Scientist: Which surface of the target does this nanobody cover?

Colleague: A mostly helical patch, with charged and nonpolar side chains close together, on a helix-turn-helix type 11 domain-containing protein from the Parcubacteria group. All the structures and binding effects here are computed estimates that only experiments could confirm.

Scientist: The target sequence is MGICGFVLDQTVQKQDNKQKILDLLQGKGELSNSDIRAVLAVSRRSAVNYTTELEKEGKIEQVGDIGRGVVYRPQK

The starting nanobody is QVQLVESGGGLVQAGGSLRLSCAASGSLENVATNGWYRQAPGKQRELVAAIFKGGTLTYADSVKGRFTLSRDNAKNTVYLQMNSLKPEDTAVYYCNVLADGLYWGQGTQVTVSS

Here is the predicted structure of the unmutated complex.
Amino acid sequence: MGICGFVLDQTVQKQDNKQKILDLLQGKGELSNSDIRAVLAVSRRSAVNYTTELEKEGKIEQVGDIGRGVVYRPQK
Amino acid sequence: QVQLVESGGGLVQAGGSLRLSCAASGSLENVATNGWYRQAPGKQRELVAAIFKGGTLTYADSVKGRFTLSRDNAKNTVYLQMNSLKPEDTAVYYCNVLADGLYWGQGTQVTVSS
Repeated sequence: MGICGFVLDQTVQKQDNKQKILDLLQGKGELSNSDIRAVLAVSRRSAVNYTTELEKEGKIEQVGDIGRGVVYRPQK
Repeated sequence: QVQLVESGGGLVQAGGSLRLSCAASGSLENVATNGWYRQAPGKQRELVAAIFKGGTLTYADSVKGRFTLSRDNAKNTVYLQMNSLKPEDTAVYYCNVLADGLYWGQGTQVTVSS
């Protein structure tokens, strides 16, 4: 009874959630962290982890404005 | 300005069916996603089913094959058909729309008894 299946399941869930963020960006064009948290029903820390990984992969970009609210957009 | 009105919750025996409705009042434009979430006592809210712009559907693994999400565009209404209900499906079910803003319904209780 190994833990290999458990580890693979968590990896699949992470990849599924990252793909959902990309799918949402197709529909909305930009997302805030709170949009991601609400739609995916995930914690702030998880949402930050997902967006950080997607930025590192070159798939999204963070757009910061003066004042509040960092948003994410697709990167080409 | 959008208000979401949920209906269709209630008490049902295991193996039974319920149909939830979420009707949007007001003008809905640029809808990115519309879906259902649930929260059981002592647990975090989870995504149950959602439809994304372009028609892509997603379901939680625990409900695949039992729940069906559909939309009536003429009525601005999303339906969740829940079949083969289990006690583990007992929760408050919330409708959600992400469009120009983020909108939530008030929640409807679903209770599945054995």

Numbering runs sequentially along each chain, with no antibody scheme. What touches what?

Colleague: In the binder's CDR1, A32 lies against target G27 and K28, and T33 against L24 and V39. In CDR2, F52 covers target K20, D23 and L24, while K53 meets G27. In CDR3, L98 rests on target K28, D35 and V39, and L102 on A38. From the framework, W104 also touches A38, and Y37 contacts V39 and A41, hydrogen bonding to the V39 backbone.

Scientist: In the first round, would the substitution T33S make binding stronger?

Colleague: Yes, it is predicted to, and this becomes the current lead. Threonine presses against target L24 and V39, whereas serine, one methyl group smaller, only grazes them. Perhaps space is tight here and less bulk lets the neighbours settle.

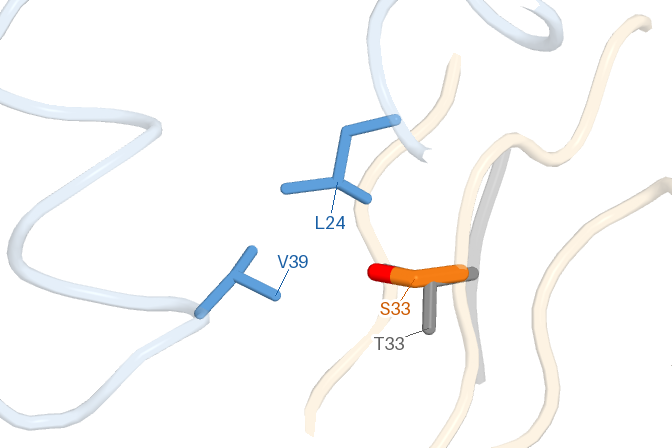
T33S beside target L24 and V39, with the old side chain gray, the new one orange and target residues blue. In every panel, a dashed line is a polar contact in that particular model; the discussion ignores those that don't recur across predictions.

Scientist: How do S33N and A99T together alter recognition of the target?

Colleague: Predicted recognition worsens, so the lead stays. In it, S33 brushes target L24 and V39, and the backbone of binder A99 hydrogen bonds to target K28. The variant has no reliable placement. Asparagine may crowd the site or threonine may disturb CDR3, but the pair can't be separated.

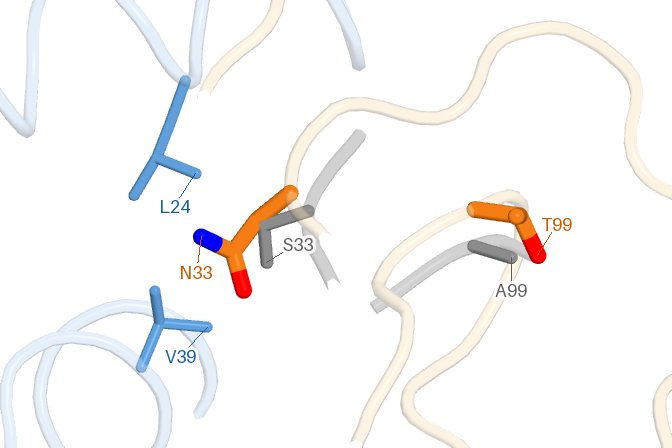
S33N and A99T, with target L24 and V39.

Scientist: How does S33R change affinity?

Colleague: It probably lowers it sharply, and no dependable binding arrangement emerges. A long, charged side chain presumably fits badly beside nonpolar target L24 and V39, where even threonine does less well than serine.

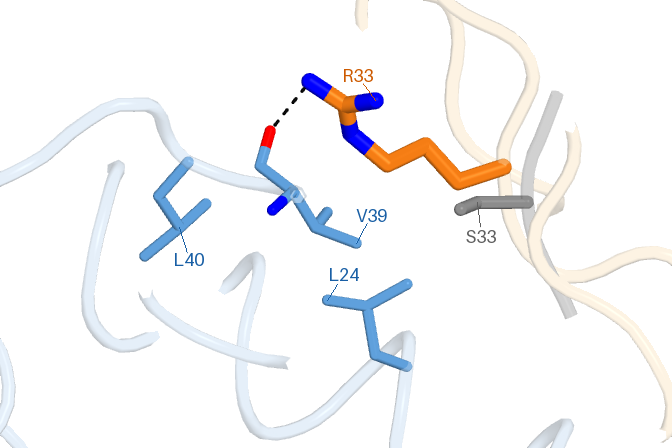
S33R, with target L24, V39 and L40.

Scientist: Does the F52D variant retain less affinity than the current lead?

Colleague: Yes, far less is predicted, and its position on the target becomes uncertain. The phenylalanine ring covers target K20, D23 and L24. Aspartate would remove that broad nonpolar surface and bring a negative charge near D23.

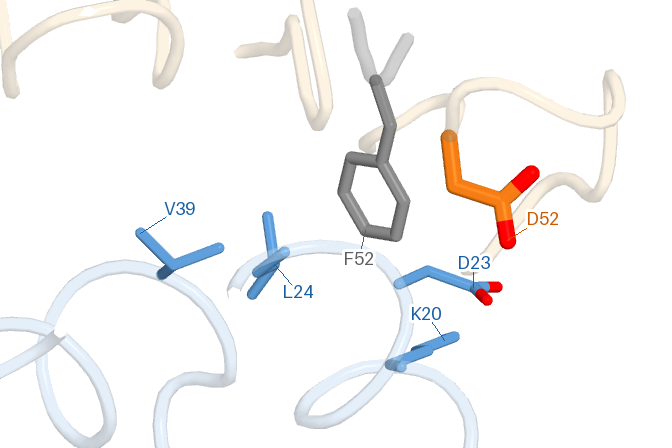
F52D, with target K20, D23, L24 and V39.

Scientist: If the binder carried D100K in CDR3, would binding get stronger?

Colleague: Yes, the prediction improves, and K100 is carried forward. Both aspartate and lysine make only glancing contact with target K28, so the contacts don't explain it. Charge pairing alone would have suggested the opposite.

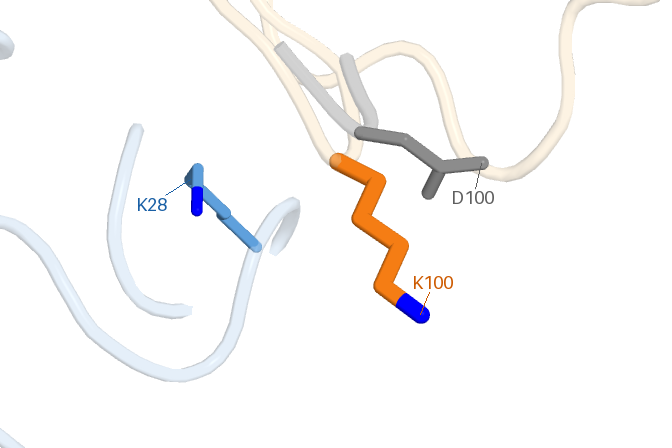
D100K, with target K28.

Scientist: What does L98V do to recognition?

Colleague: It makes it much worse in the predictions. Leucine spans target K28, D35 and V39. The shorter valine loses D35 and touches L24 instead. Binder A32 slips from G27 and K28 to L24, and binder Y37 loses A41. Binder A99 and L102 gain contacts with K28, yet leucine's reach seems to matter more.

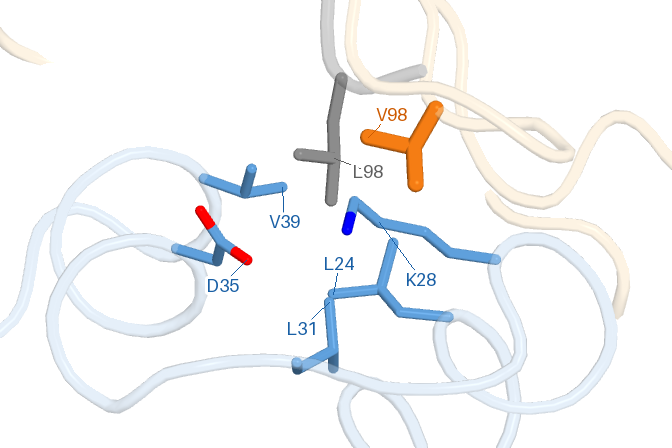
L98V, with target L24, K28, L31, D35 and V39.

Scientist: And how does F52H change affinity?

Colleague: A large drop is expected, with no trustworthy bound structure. In the current lead, F52 lies across target K20, D23, L24 and V39. Histidine is also a flat ring, but smaller and more polar, which probably suits L24 and V39 poorly.

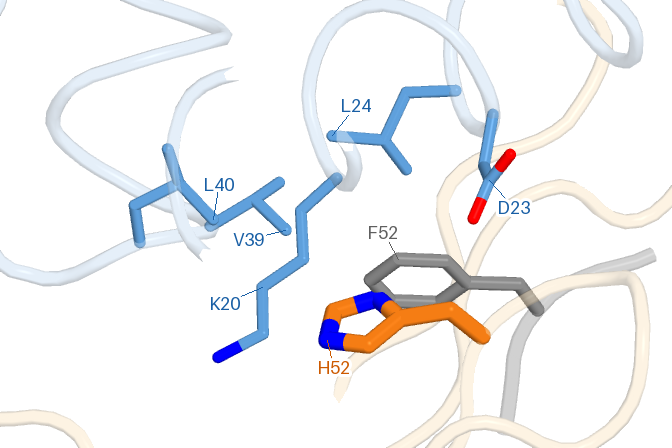
F52H, with target K20, D23, L24, V39 and L40.

Scientist: Does a variant with K53R and T58D, both in CDR2, retain less affinity?

Colleague: Yes, less is predicted. Arginine adds target Q26 to the G27 contact that lysine makes, and aspartate adds a salt bridge to target K20, which threonine simply touches. Binder A32 gains L24, but F52 loses D23. Neither substitution can be singled out, and a new salt bridge evidently doesn't guarantee a gain.

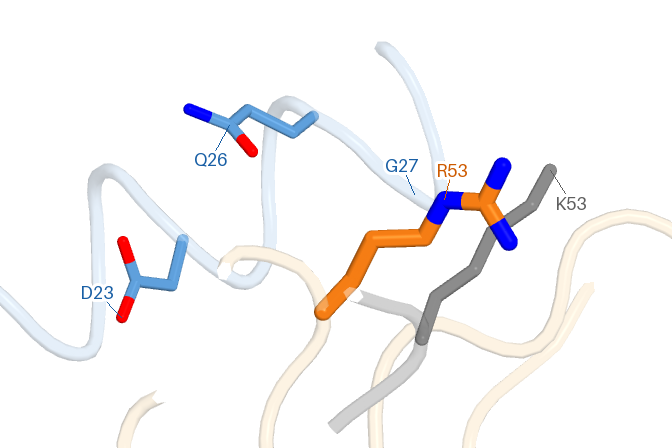
K53R, with target D23, Q26 and G27.

Scientist: Would N96S, at the base of CDR3, strengthen binding?

Colleague: No, it is predicted to weaken it. Asparagine lightly touches target V39, and serine makes no lasting contact. Binder T58 gains a hydrogen bond to K20, but L102 and W104 both come away from target A38. N96 may help hold that side of the binder in place.

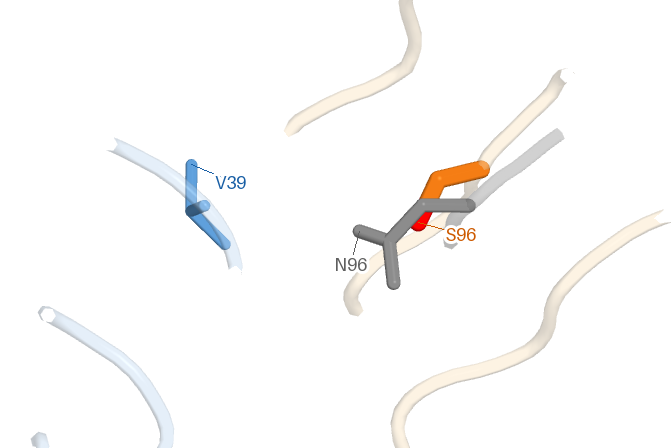
N96S, with target V39.

Scientist: How do F52M and N96T alter recognition?

Colleague: Modelled recognition worsens greatly. Methionine still meets target K20, D23, L24 and V39, while threonine loses asparagine's light touch on V39. The binder shifts, and its Y37 loses the hydrogen bond to V39 and its contacts with V39 and A41. Either substitution could be responsible.

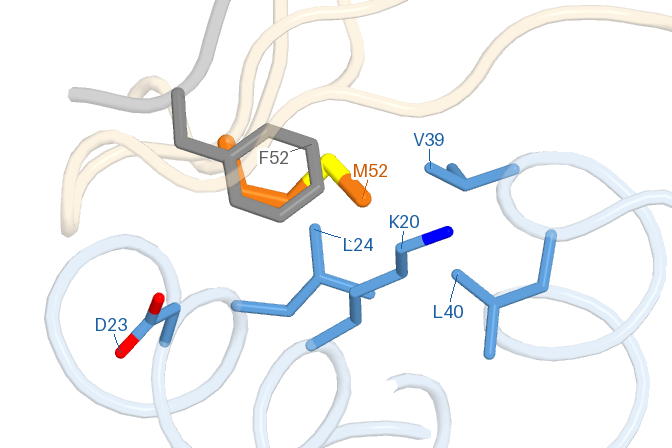
F52M, with target K20, D23, L24, V39 and L40.

Scientist: What happens to affinity with G54S and L57I in CDR2?

Colleague: It probably rises, and both join the current lead. Glycine has no steady contact, whereas serine hydrogen bonds to target D23, a natural partner for a hydroxyl. Neither residue at 57 engages the target consistently. The new bond is a plausible explanation, though G54S isn't tested alone.

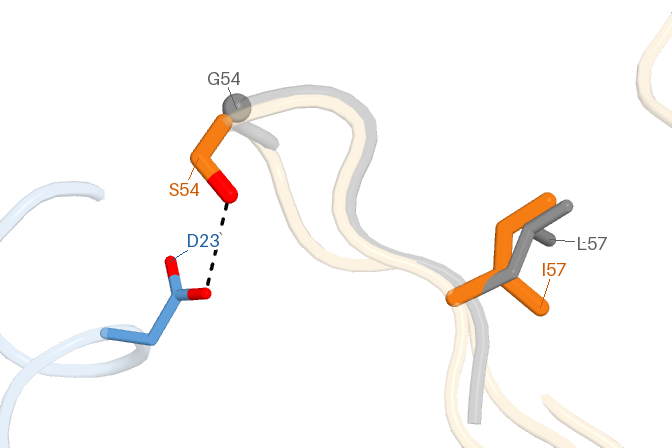
G54S and L57I, with target D23.

Scientist: Does the variant with F52K and L98D retain less affinity?

Colleague: Yes, much less in the predictions, and it can't be placed with any certainty. F52 covers target K20, D23 and L24, and L98 covers K28, D35 and V39. Although opposite charges lie near both, making these nonpolar side chains charged probably sacrifices too much close packing.

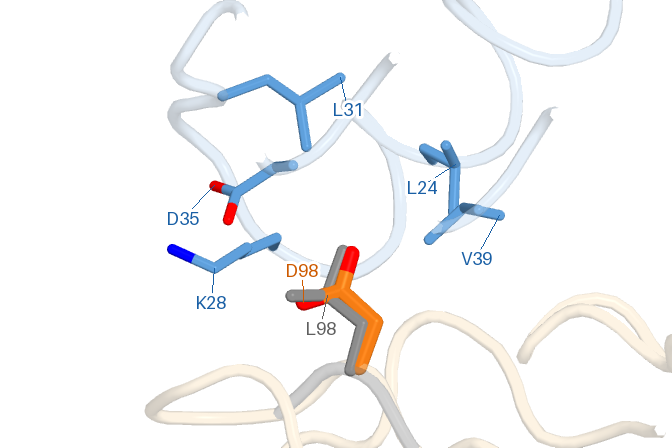
L98D, with the variant overlaid on the earlier design's placement, beside target L24, K28, L31, D35 and V39.

Scientist: Would K53F with T58N make binding stronger?

Colleague: Yes, stronger binding is predicted, and both are kept. Lysine touches only target G27, while phenylalanine spreads over D23, Q26 and G27 and adds a hydrogen bond to D23 through the backbone. Glycine's lack of a side chain may let the ring lie close to the helix. N58 keeps the K20 contact and adds a hydrogen bond there. Binder framework R45 now hydrogen bonds to the backbone of target R37 and A38. Meanwhile, binder A32 trades K28 for L24, and F52 loses D23.

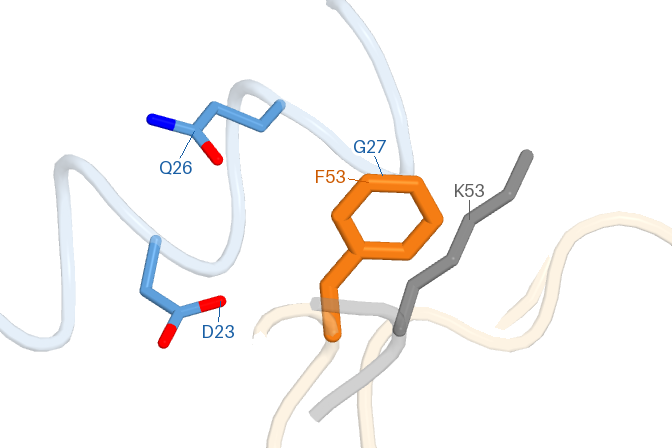
K53F, with target D23, Q26 and G27.

Scientist: How does L102N alter recognition?

Colleague: It is predicted to worsen severely, leaving no clear binding arrangement. Leucine rests on target A38, whose methyl group offers nothing for an amide to bond with. That small nonpolar contact may be important.

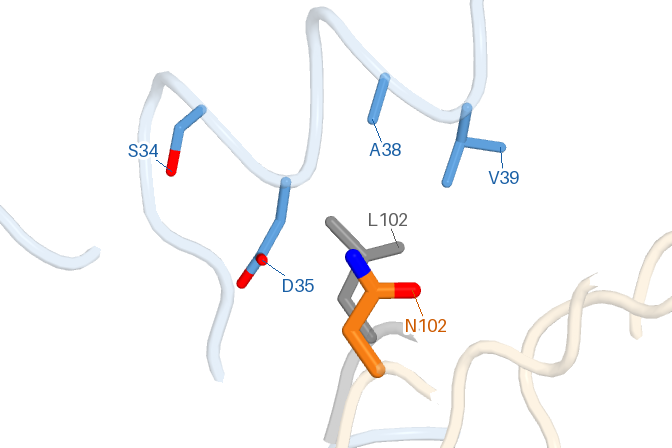
L102N, with target S34, D35, A38 and V39.

Scientist: How does F53N change affinity?

Colleague: It probably lowers it a great deal. Asparagine keeps target G27 but loses Q26 and D23, hydrogen bond included. Binder R45 loses its bonds to R37 and A38, and F52 loses its contact with target L40. The ring may help seat the whole binder.

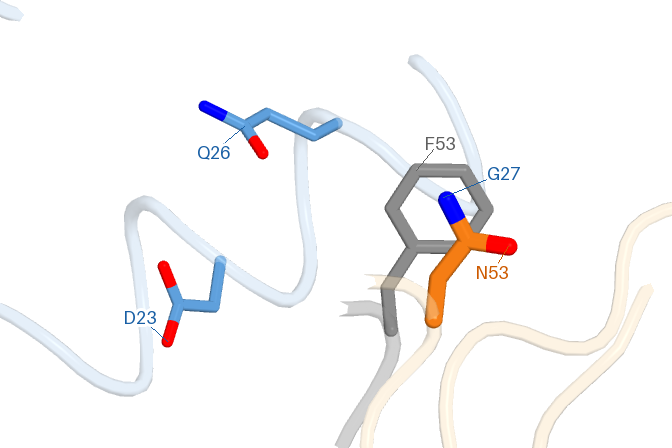
F53N, with target D23, Q26 and G27.

Scientist: With N34T in CDR1 and the reversion N58T, is less affinity retained?

Colleague: No, about the same is predicted, and the lead is unchanged. Neither residue at binder position 34 has a steady target contact. T58 still touches target K20 without the hydrogen bond, and binder R45 loses its bond to R37. Those bonds look dispensable, which suggests F53 supplied most of the earlier pair's gain, though N34T clouds the comparison.

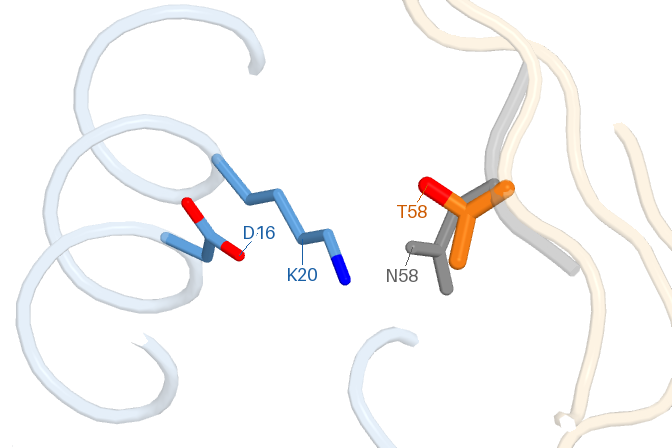
N58T, with target D16 and K20.

Scientist: If the binder carried A32L and F52V, would binding get stronger?

Colleague: No, it is expected to weaken greatly, and no convincing complex forms. A32 sits against target L24 and G27, where leucine may be too large. Valine may be too short to replace F52 across K20, L24, V39 and L40. Their separate effects are unknown.

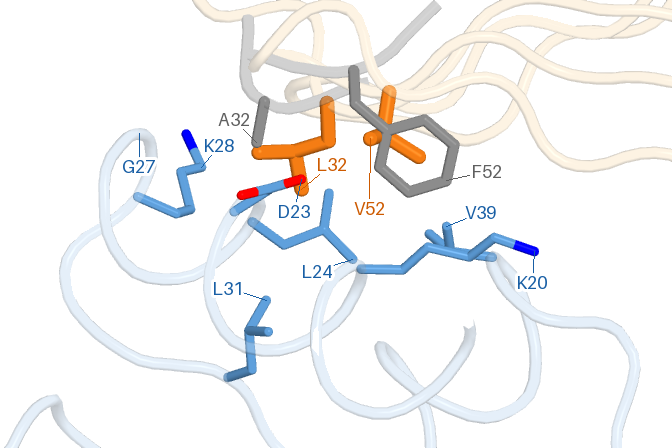
F52V and A32L, with target K20, D23, L24, G27, K28, L31 and V39.

Scientist: How does F53S alter recognition?

Colleague: Predicted recognition is far worse. Serine hydrogen bonds to the backbone of target G27, but the ring's packing and the bond to D23 disappear. Binder A32 loses L24, and R45 again loses R37 and A38. As with asparagine, a small polar group seems unable to replace the ring.

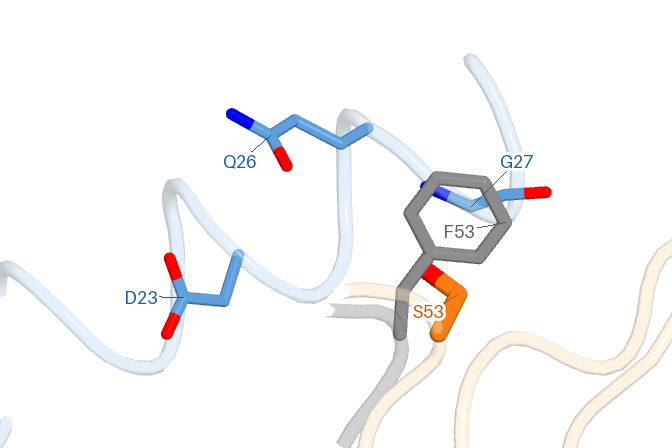
F53S, with target D23, Q26 and G27.

Scientist: Which design is best overall?

Colleague: The one carrying T33S, K53F, G54S, L57I, T58N and D100K, predicted to bind far better than the start. Its sequence is QVQLVESGGGLVQAGGSLRLSCAASGSLENVASNGWYRQAPGKQRELVAAIFFSGTINYADSVKGRFTLSRDNAKNTVYLQMNSLKPEDTAVYYCNVLAKGLYWGQGTQVTVSS

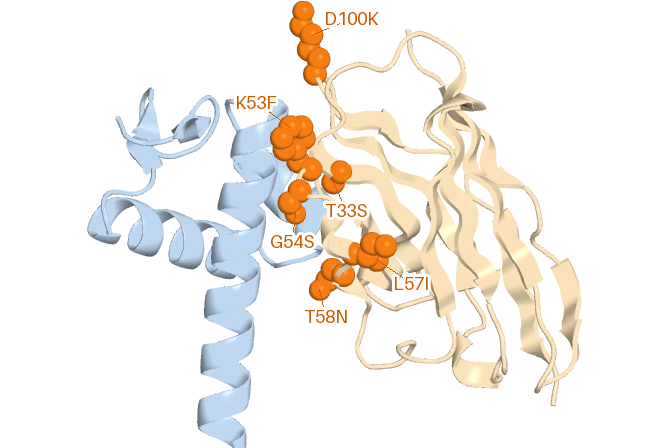
The whole final complex, with the target pale blue, the binder pale orange and side chains that differ from the start as orange spheres.

Scientist: So what does this target want from a binder?

Colleague: The predictions favor a nonpolar core: binder F52 over target K20, L24, V39 and L40, F53 over D23, Q26 and G27, L98 reaching across L24, K28, D35 and V39, and L102 beside W104 on A38. Around it, they favor hydrogen bonds from binder S54 to D23, and from framework Y37 and R45 to the target backbone. They prefer serine at binder position 33, asparagine at 96, lysine over aspartate at 100 and, less certainly, alanine at 32. Position 58 appears to accept asparagine or threonine. They argue against bulk at 33, shortening L98, and trading the core's rings or leucines for polar or charged groups, even where a hydrogen bond or opposite charge is on offer.